# Mutating a minibinder against a phage transglycosylase domain

The site posed a problem of mixed chemistry: nonpolar side chains lay among charged groups and loops with exposed backbone, so a binder had to cover the former while finding partners for the latter. The target was transglycosylase SLT domain 1 from an uncultured Caudovirales phage. All structures were computed, and every verdict on binding is a prediction from a modeled interface, not a measurement.

Target sequence: MPAHTEAATRGDCPQHHAILKRYGLPPKIFGPIAYRESRCSFTSISAIRKSTGRPDVGLLQIQGSWKTVTHRVCRLKPNENHIVALTRPDCQLRVAAYLYADGKGLGHWRATSGTHG

Starting binder, 94 residues: MSEKQEELLESLESKAKFNEPAKLSKEEFENFKKKMKEAGLKVTEVKDEDEKGGEEYMVYAKLESEDGKYIYQFLLFYANGVYELLIVRNPKEQ

Backbone model:
Amino acid sequence: MPAHTEAATRGDCPQHHAILKRYGLPPKIFGPIAYRESRCSFTSISAIRKSTGRPDVGLLQIQGSWKTVTHRVCRLKPNENHIVALTRPDCQLRVAAYLYADGKGLGHWRATSGTHG
Amino acid sequence: MSEKQEELLESLESKAKFNEPAKLSKEEFENFKKKMKEAGLKVTEVKDEDEKGGEEYMVYAKLESEDGKYIYQFLLFYANGVYELLIVRNPKEQ
Repeated sequence: MPAHTEAATRGDCPQHHAILKRYGLPPKIFGPIAYRESRCSFTSISAIRKSTGRPDVGLLQIQGSWKTVTHRVCRLKPNENHIVALTRPDCQLRVAAYLYADGKGLGHWRATSGTHG
Repeated sequence: MSEKQEELLESLESKAKFNEPAKLSKEEFENFKKKMKEAGLKVTEVKDEDEKGGEEYMVYAKLESEDGKYIYQFLLFYANGVYELLIVRNPKEQ
């Protein structure tokens, strides 16, 4: 887990460890996931995925298909667009924490966590 | 970058700062979509409905910066009567 711009030096996004911990996302687990998902960037947005019709957004690449969850967890007004809201770090991390706690845990990040079903 | 791509980027940046959504009129939304296509970008469009028949619509395109160091991503959104633009710029990965 590797150094390039400050973001790539360790492969575990140490600049984000404090905020991950604050939201209940263990940095030893989610630091490497964030590196693999977004190269440590809250502003990373994927292309629109064929499977969901939505981009994945942010540090942990939250699926844009999580409309109802995002509205509730981020306390969005009815006219707010949930994908736009997911570009905010507080909303991204609240949704990530919700998903981590939902019984599938790291199953939401299966490809980048090194875990499995 | 082509001349039309430069003109598109300038017009988008006059409307929105990076990572800060900006509200659009319907006319601005349609015009930016048209300009993305005219600039030769690969434009992805997705239309959905909510269960009450309300339309949701998203347009996506990307553009590499002239120096090759960055990727711009342009997102146009429509939902709940609101049109929005988001411009994201991130380092190009290699």

Each design was built from and compared with the parent sequence, the best one found up to that point.

## Design 1: A79N

With A79N in place, the binder appeared to match the parent sequence in predicted binding. Ala79, on the binder's third strand, had only grazed target Asn81, whereas asparagine rested against target Asn79 and Asn81. Binder Glu93 also gained a salt bridge to target Arg39, but the added contacts brought no clear benefit and the mutation was dropped.

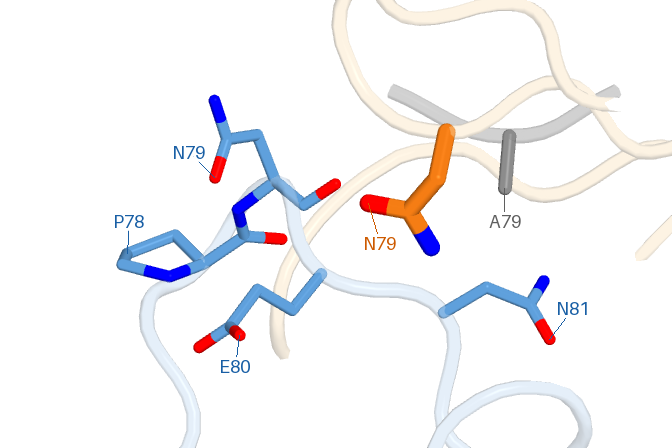
A79N beside target Pro78, Asn79, Glu80 and Asn81, with the old side chain gray, the new one orange and target residues blue. The close-ups each come from a single predicted structure, whose polar contacts are dashed; the text goes by what most predictions agree on, which may be fewer bonds.

## Design 2: N90E

N90E was predicted to render the binder far less potent. Asn90, on the fourth strand, had hydrogen-bonded to both the side chain and backbone of target Thr43. Glutamate instead touched target Ser44 and bonded to the Ile45 backbone. Longer, charged and unable to donate a hydrogen bond, it probably suited this loop less well than the amide.

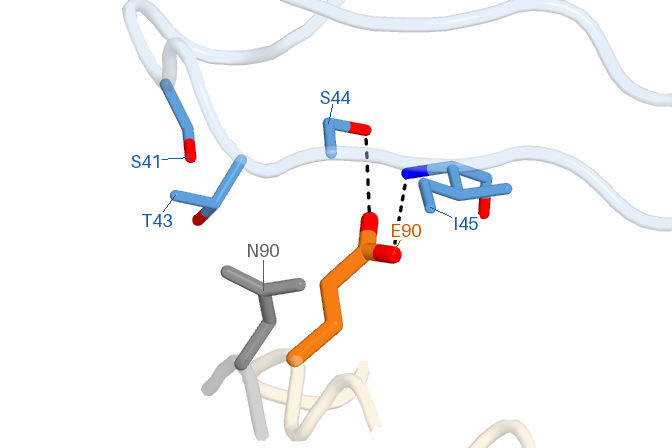
N90E with target Ser41, Thr43, Ser44 and Ile45.

## Design 3: V88H

The prediction for V88H was much worse binding. Valine and histidine both lay against target Thr43 and Ile45 from the fourth strand, so the contacts alone did not explain the drop. A larger, more polar ring may have fitted poorly in a space suited to valine.

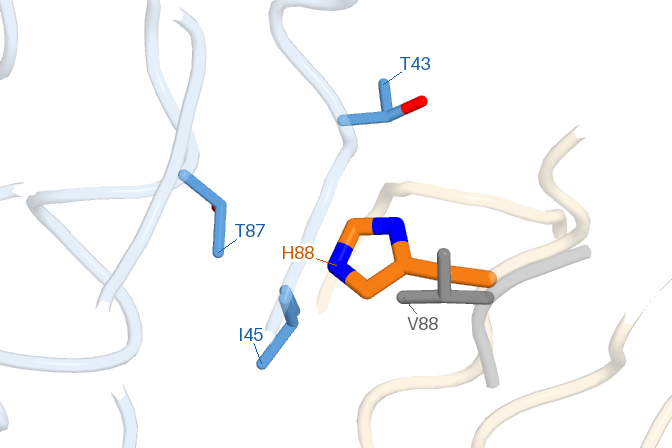
V88H with target Thr43, Ile45 and Thr87.

## Design 4: F77Y

Carrying F77Y, the binder was expected to underperform the parent sequence. Phe77, on the third strand, had covered target Asn81, Ile83 and Val84, but tyrosine kept only Asn81. Binder Leu75 picked up Ile83, while binder Met58 lost target Ile48. The hydroxyl plausibly pushed the ring off a nonpolar patch that offered it no partner.

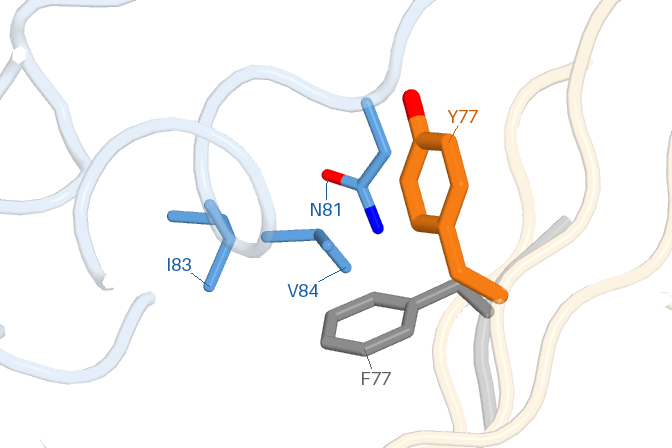
F77Y with target Asn81, Ile83 and Val84.

## Design 5: P21M

P21M left the binder far less potent in the prediction. Pro21, in a binder loop, had sat against target Val84; with methionine, the complex could not be modeled reliably. Proline may have both supplied a compact nonpolar contact and held the loop in shape.

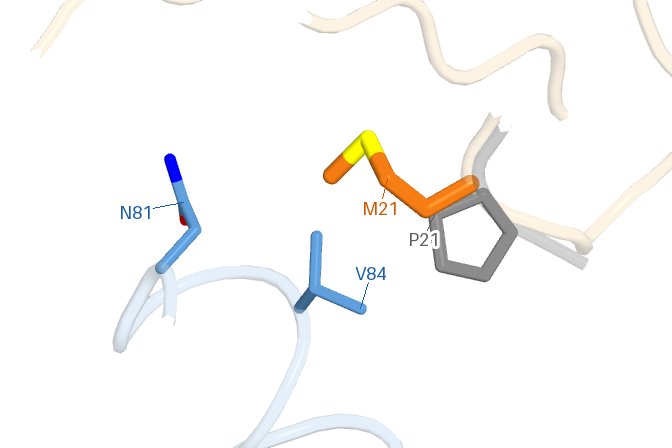
P21M with target Asn81 and Val84.

## Design 6: E55L

E55L made the binder bind better in the model. Neither glutamate nor leucine at this loop position touched the target consistently, so direct contacts gave no explanation. Removing a charge or changing the loop's preferred shape might have helped indirectly. E55L entered the parent sequence.

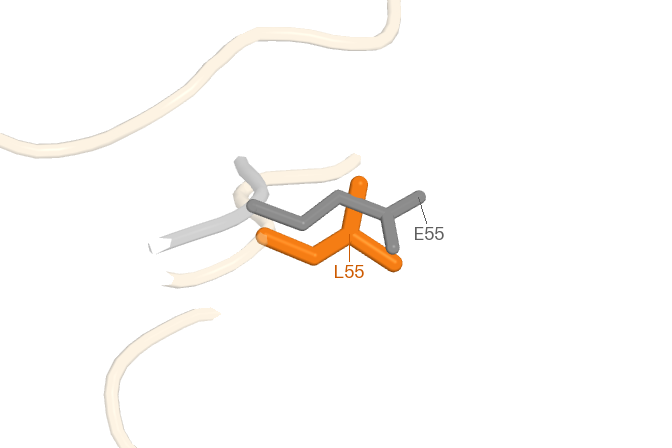
E55L, with no target residue near enough to be drawn.

## Design 7: V82T

With V82T added, the binder was predicted to outbind the parent sequence. Val82, on the fourth strand, had scarcely reached target Asn79, and threonine hydrogen-bonded to it. A hydroxyl on a side chain of similar size seemed a good match for this polar loop.

Elsewhere, backbone hydrogen bonds formed between binder Lys47 and target Arg54, and between binder Asp48 and target Lys67. Binder Glu56 lost its salt bridge to Lys67, and binder Val46 and Met58 left target Ile48. V82T was carried forward alongside E55L.

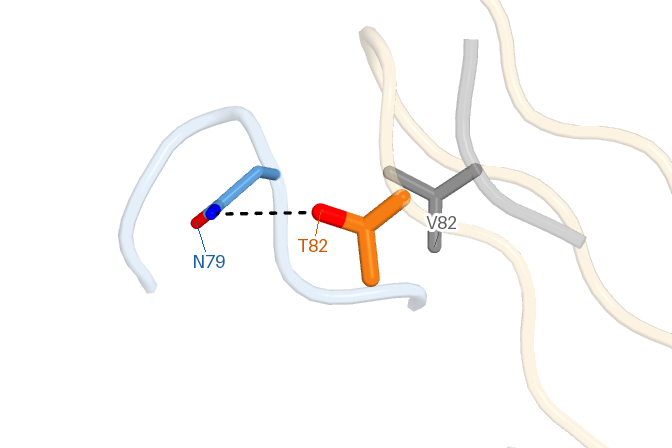
V82T with target Asn79.

## Design 8: V88I

V88I lowered the binder's predicted potency. Isoleucine met target Ile45 just as valine had. Farther away, the backbone bonds to target Arg54 and Lys67 disappeared, although binder Glu56 regained its salt bridge and Met58 returned to target Ile48. Together with the histidine result, this suggested that extra bulk at position 88 disturbed the binder's seating.

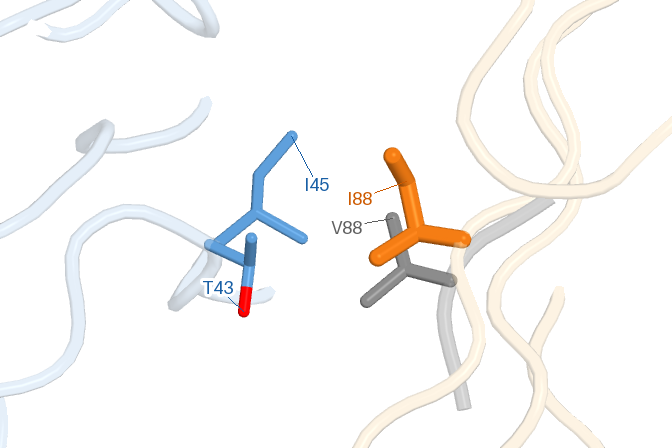
V88I with target Thr43 and Ile45.

## Design 9: A79N/V88I

The computed effect of A79N/V88I was weaker binding. In this parent sequence, binder Ala79 nestled against target Asn79, Glu80 and Asn81, whereas asparagine only brushed that loop. Binder Ile88 touched target Thr43 as well as Ile45, and the backbone bonds to Arg54 and Lys67 were again lost. V88I had been unfavorable alone, and A79N did not rescue it.

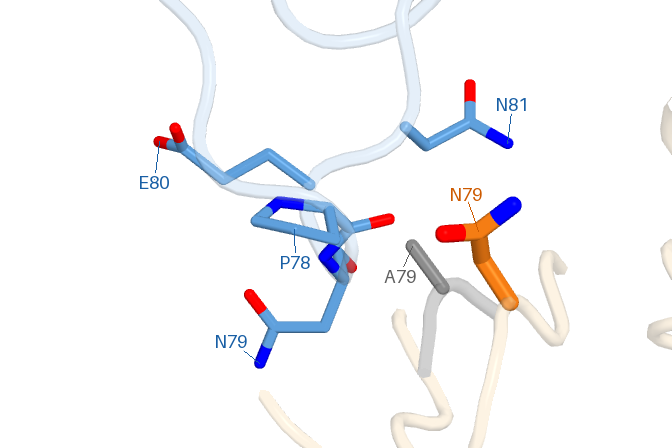
A79N, from the A79N/V88I design, with target Pro78, Asn79, Glu80 and Asn81.

## Design 10: A79N

With A79N alone on the E55L/V82T background, the binder appeared to underperform the parent sequence in predicted binding. Asparagine gained a hydrogen bond to target Asn81 but gave up alanine's contact with Glu80, and the backbone bonds to target Arg54 and Lys67 vanished. The same mutation had been neutral in design 1. It may have become costly once alanine sat close against the loop, leaving less room.

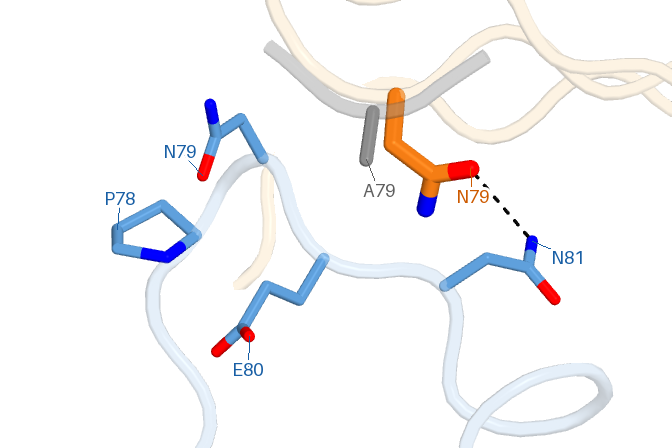
A79N on the E55L/V82T background, with target Pro78, Asn79, Glu80 and Asn81.

## Design 11: L76I/A79N

L76I/A79N was predicted to make the binder far less potent. Binder Asn79 repeated the contacts of design 10, and the same backbone bonds were lost. Neither leucine nor isoleucine at binder position 76 made lasting contact with the target. The steeper decline than with A79N alone pointed to L76I, perhaps through altered packing within the binder.

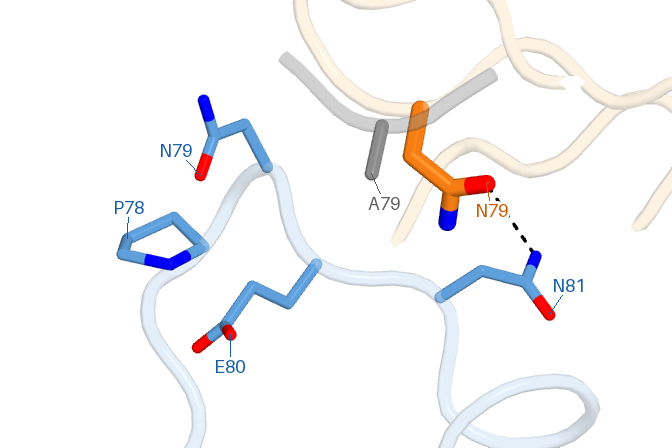
A79N, from the L76I/A79N design, with target Pro78, Asn79, Glu80 and Asn81.

## Design 12: Y78I

By prediction, Y78I made the binder bind no differently. Tyr78, on the third strand, had shared a backbone hydrogen bond with target Asn81, while isoleucine had no persistent contact. Backbone bonds to target Arg54 and Lys67 were also lost, but binder Gly53 formed a new one to Lys67 and binder Asp48 gained a salt bridge there. The changes seemingly balanced, and Tyr78 stayed.

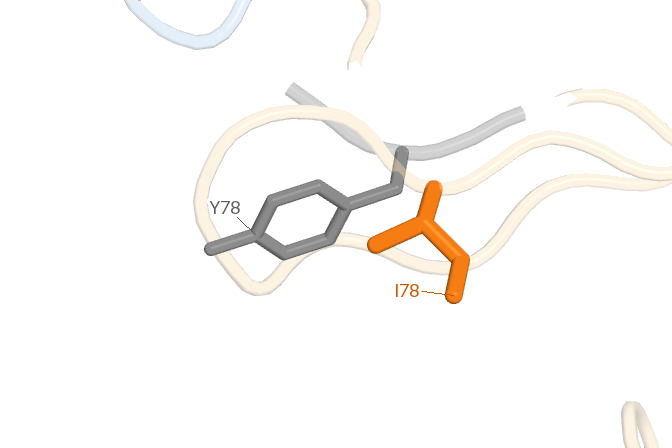
Y78I, with no target residue within drawing range.

## Design 13: E56Y/Q94L

With E56Y/Q94L in place, the binder was expected to outbind the parent sequence. Glu56, on the second strand, had touched target Lys67 and Asn81 and hydrogen-bonded to His71 and His82. Tyrosine lay against target Lys67, His71 and Pro78 and bonded to the Pro78 backbone. Its ring could plausibly cover these side chains while its hydroxyl found a partner.

At the binder's terminus, Gln94 had glanced off target Arg39, and leucine made no regular contact. Binder Asn19 gained a bond to the target Thr43 backbone, and binder Pro21 reached target Thr87. The contacts made Tyr56 the likelier contributor, but neither mutation was tested alone. Both joined the parent sequence.

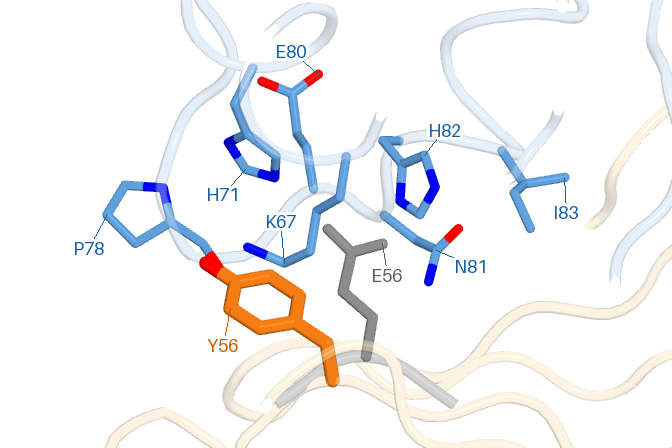
E56Y with target Lys67, His71, Pro78, Glu80, Asn81, His82 and Ile83.

## Design 14: F77Y

On this background, F77Y rendered the binder far less potent in the prediction. Phenylalanine had still covered target Asn81, Ile83 and Val84, and the tyrosine variant yielded no dependable binding geometry. As in design 4, the patch seemed intolerant of the hydroxyl.

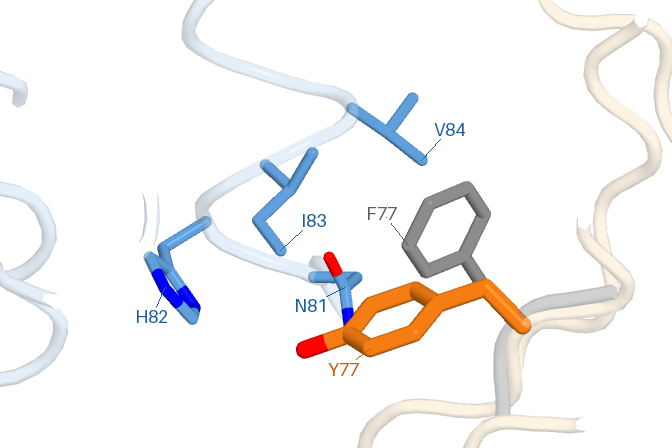
F77Y, overlaid on the earlier design's pose, with target Asn81, His82, Ile83 and Val84.

## Design 15: L75N/A79S

The prediction for L75N/A79S was much poorer binding. Binder Leu75, on the third strand, had contacted target Pro55, and binder Ala79 the loop from Asn79 to Asn81. The variant could not be placed on the target with confidence. Both mutations made nonpolar contact residues polar, and their effects could not be separated.

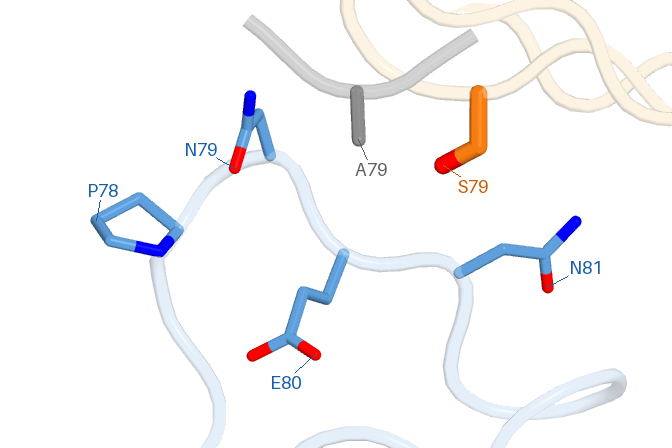
A79S, from the L75N/A79S design, with target Pro78, Asn79, Glu80 and Asn81.

## Design 16: L75R

With L75R, the binder was predicted to fall far short of the parent sequence. Leucine had rested on target Pro55, and arginine gave no trustworthy model of the complex. A long, charged side chain was probably hard to bury there, consistent with the result for the design containing L75N.

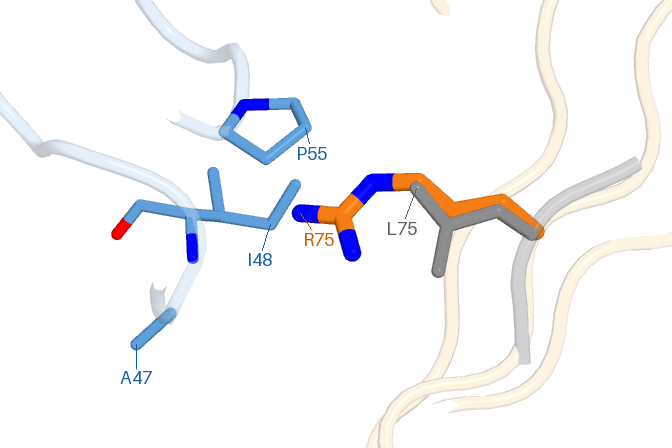
L75R, overlaid on the earlier design's pose, with target Ala47, Ile48 and Pro55.

## The best design and what the target favored

Design 13 was the best overall, carrying E55L/E56Y/V82T/Q94L. Its interface was modeled with confidence, and it was predicted to bind far better than the starting binder.

Final sequence: MSEKQEELLESLESKAKFNEPAKLSKEEFENFKKKMKEAGLKVTEVKDEDEKGGLYYMVYAKLESEDGKYIYQFLLFYANGTYELLIVRNPKEL

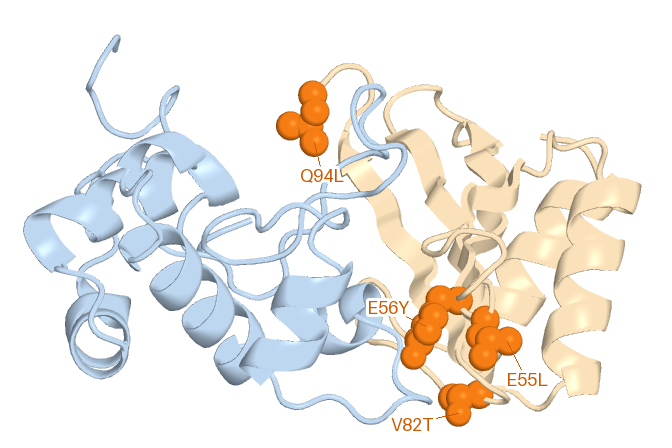
The whole final complex, with the target pale blue, the binder pale orange and side chains that differ from the start as orange spheres.

The predictions favored a closely fitted nonpolar center: binder Phe77 on target Ile83 and Val84, Pro21 on Val84 and Thr87, Leu75 on Pro55, and Val88 on Ile45. Around it, they favored neutral hydrogen-bonding side chains facing the target's loops, with binder Asn90 at the Ile45 backbone, Thr82 at Asn79 and, less certainly, Tyr56 at Pro78. Small Ala79 suited the close approach to target Asn81, and Leu55 helped without direct contact. Binder Asp48 and Glu49, never mutated, supplied salt bridges to target Arg54 and Lys67.

The predictions argued against a hydroxyl at binder position 77, charge at 75 or 90, extra bulk at 88, methionine at 21 and, once the loop contact had tightened, asparagine at 79.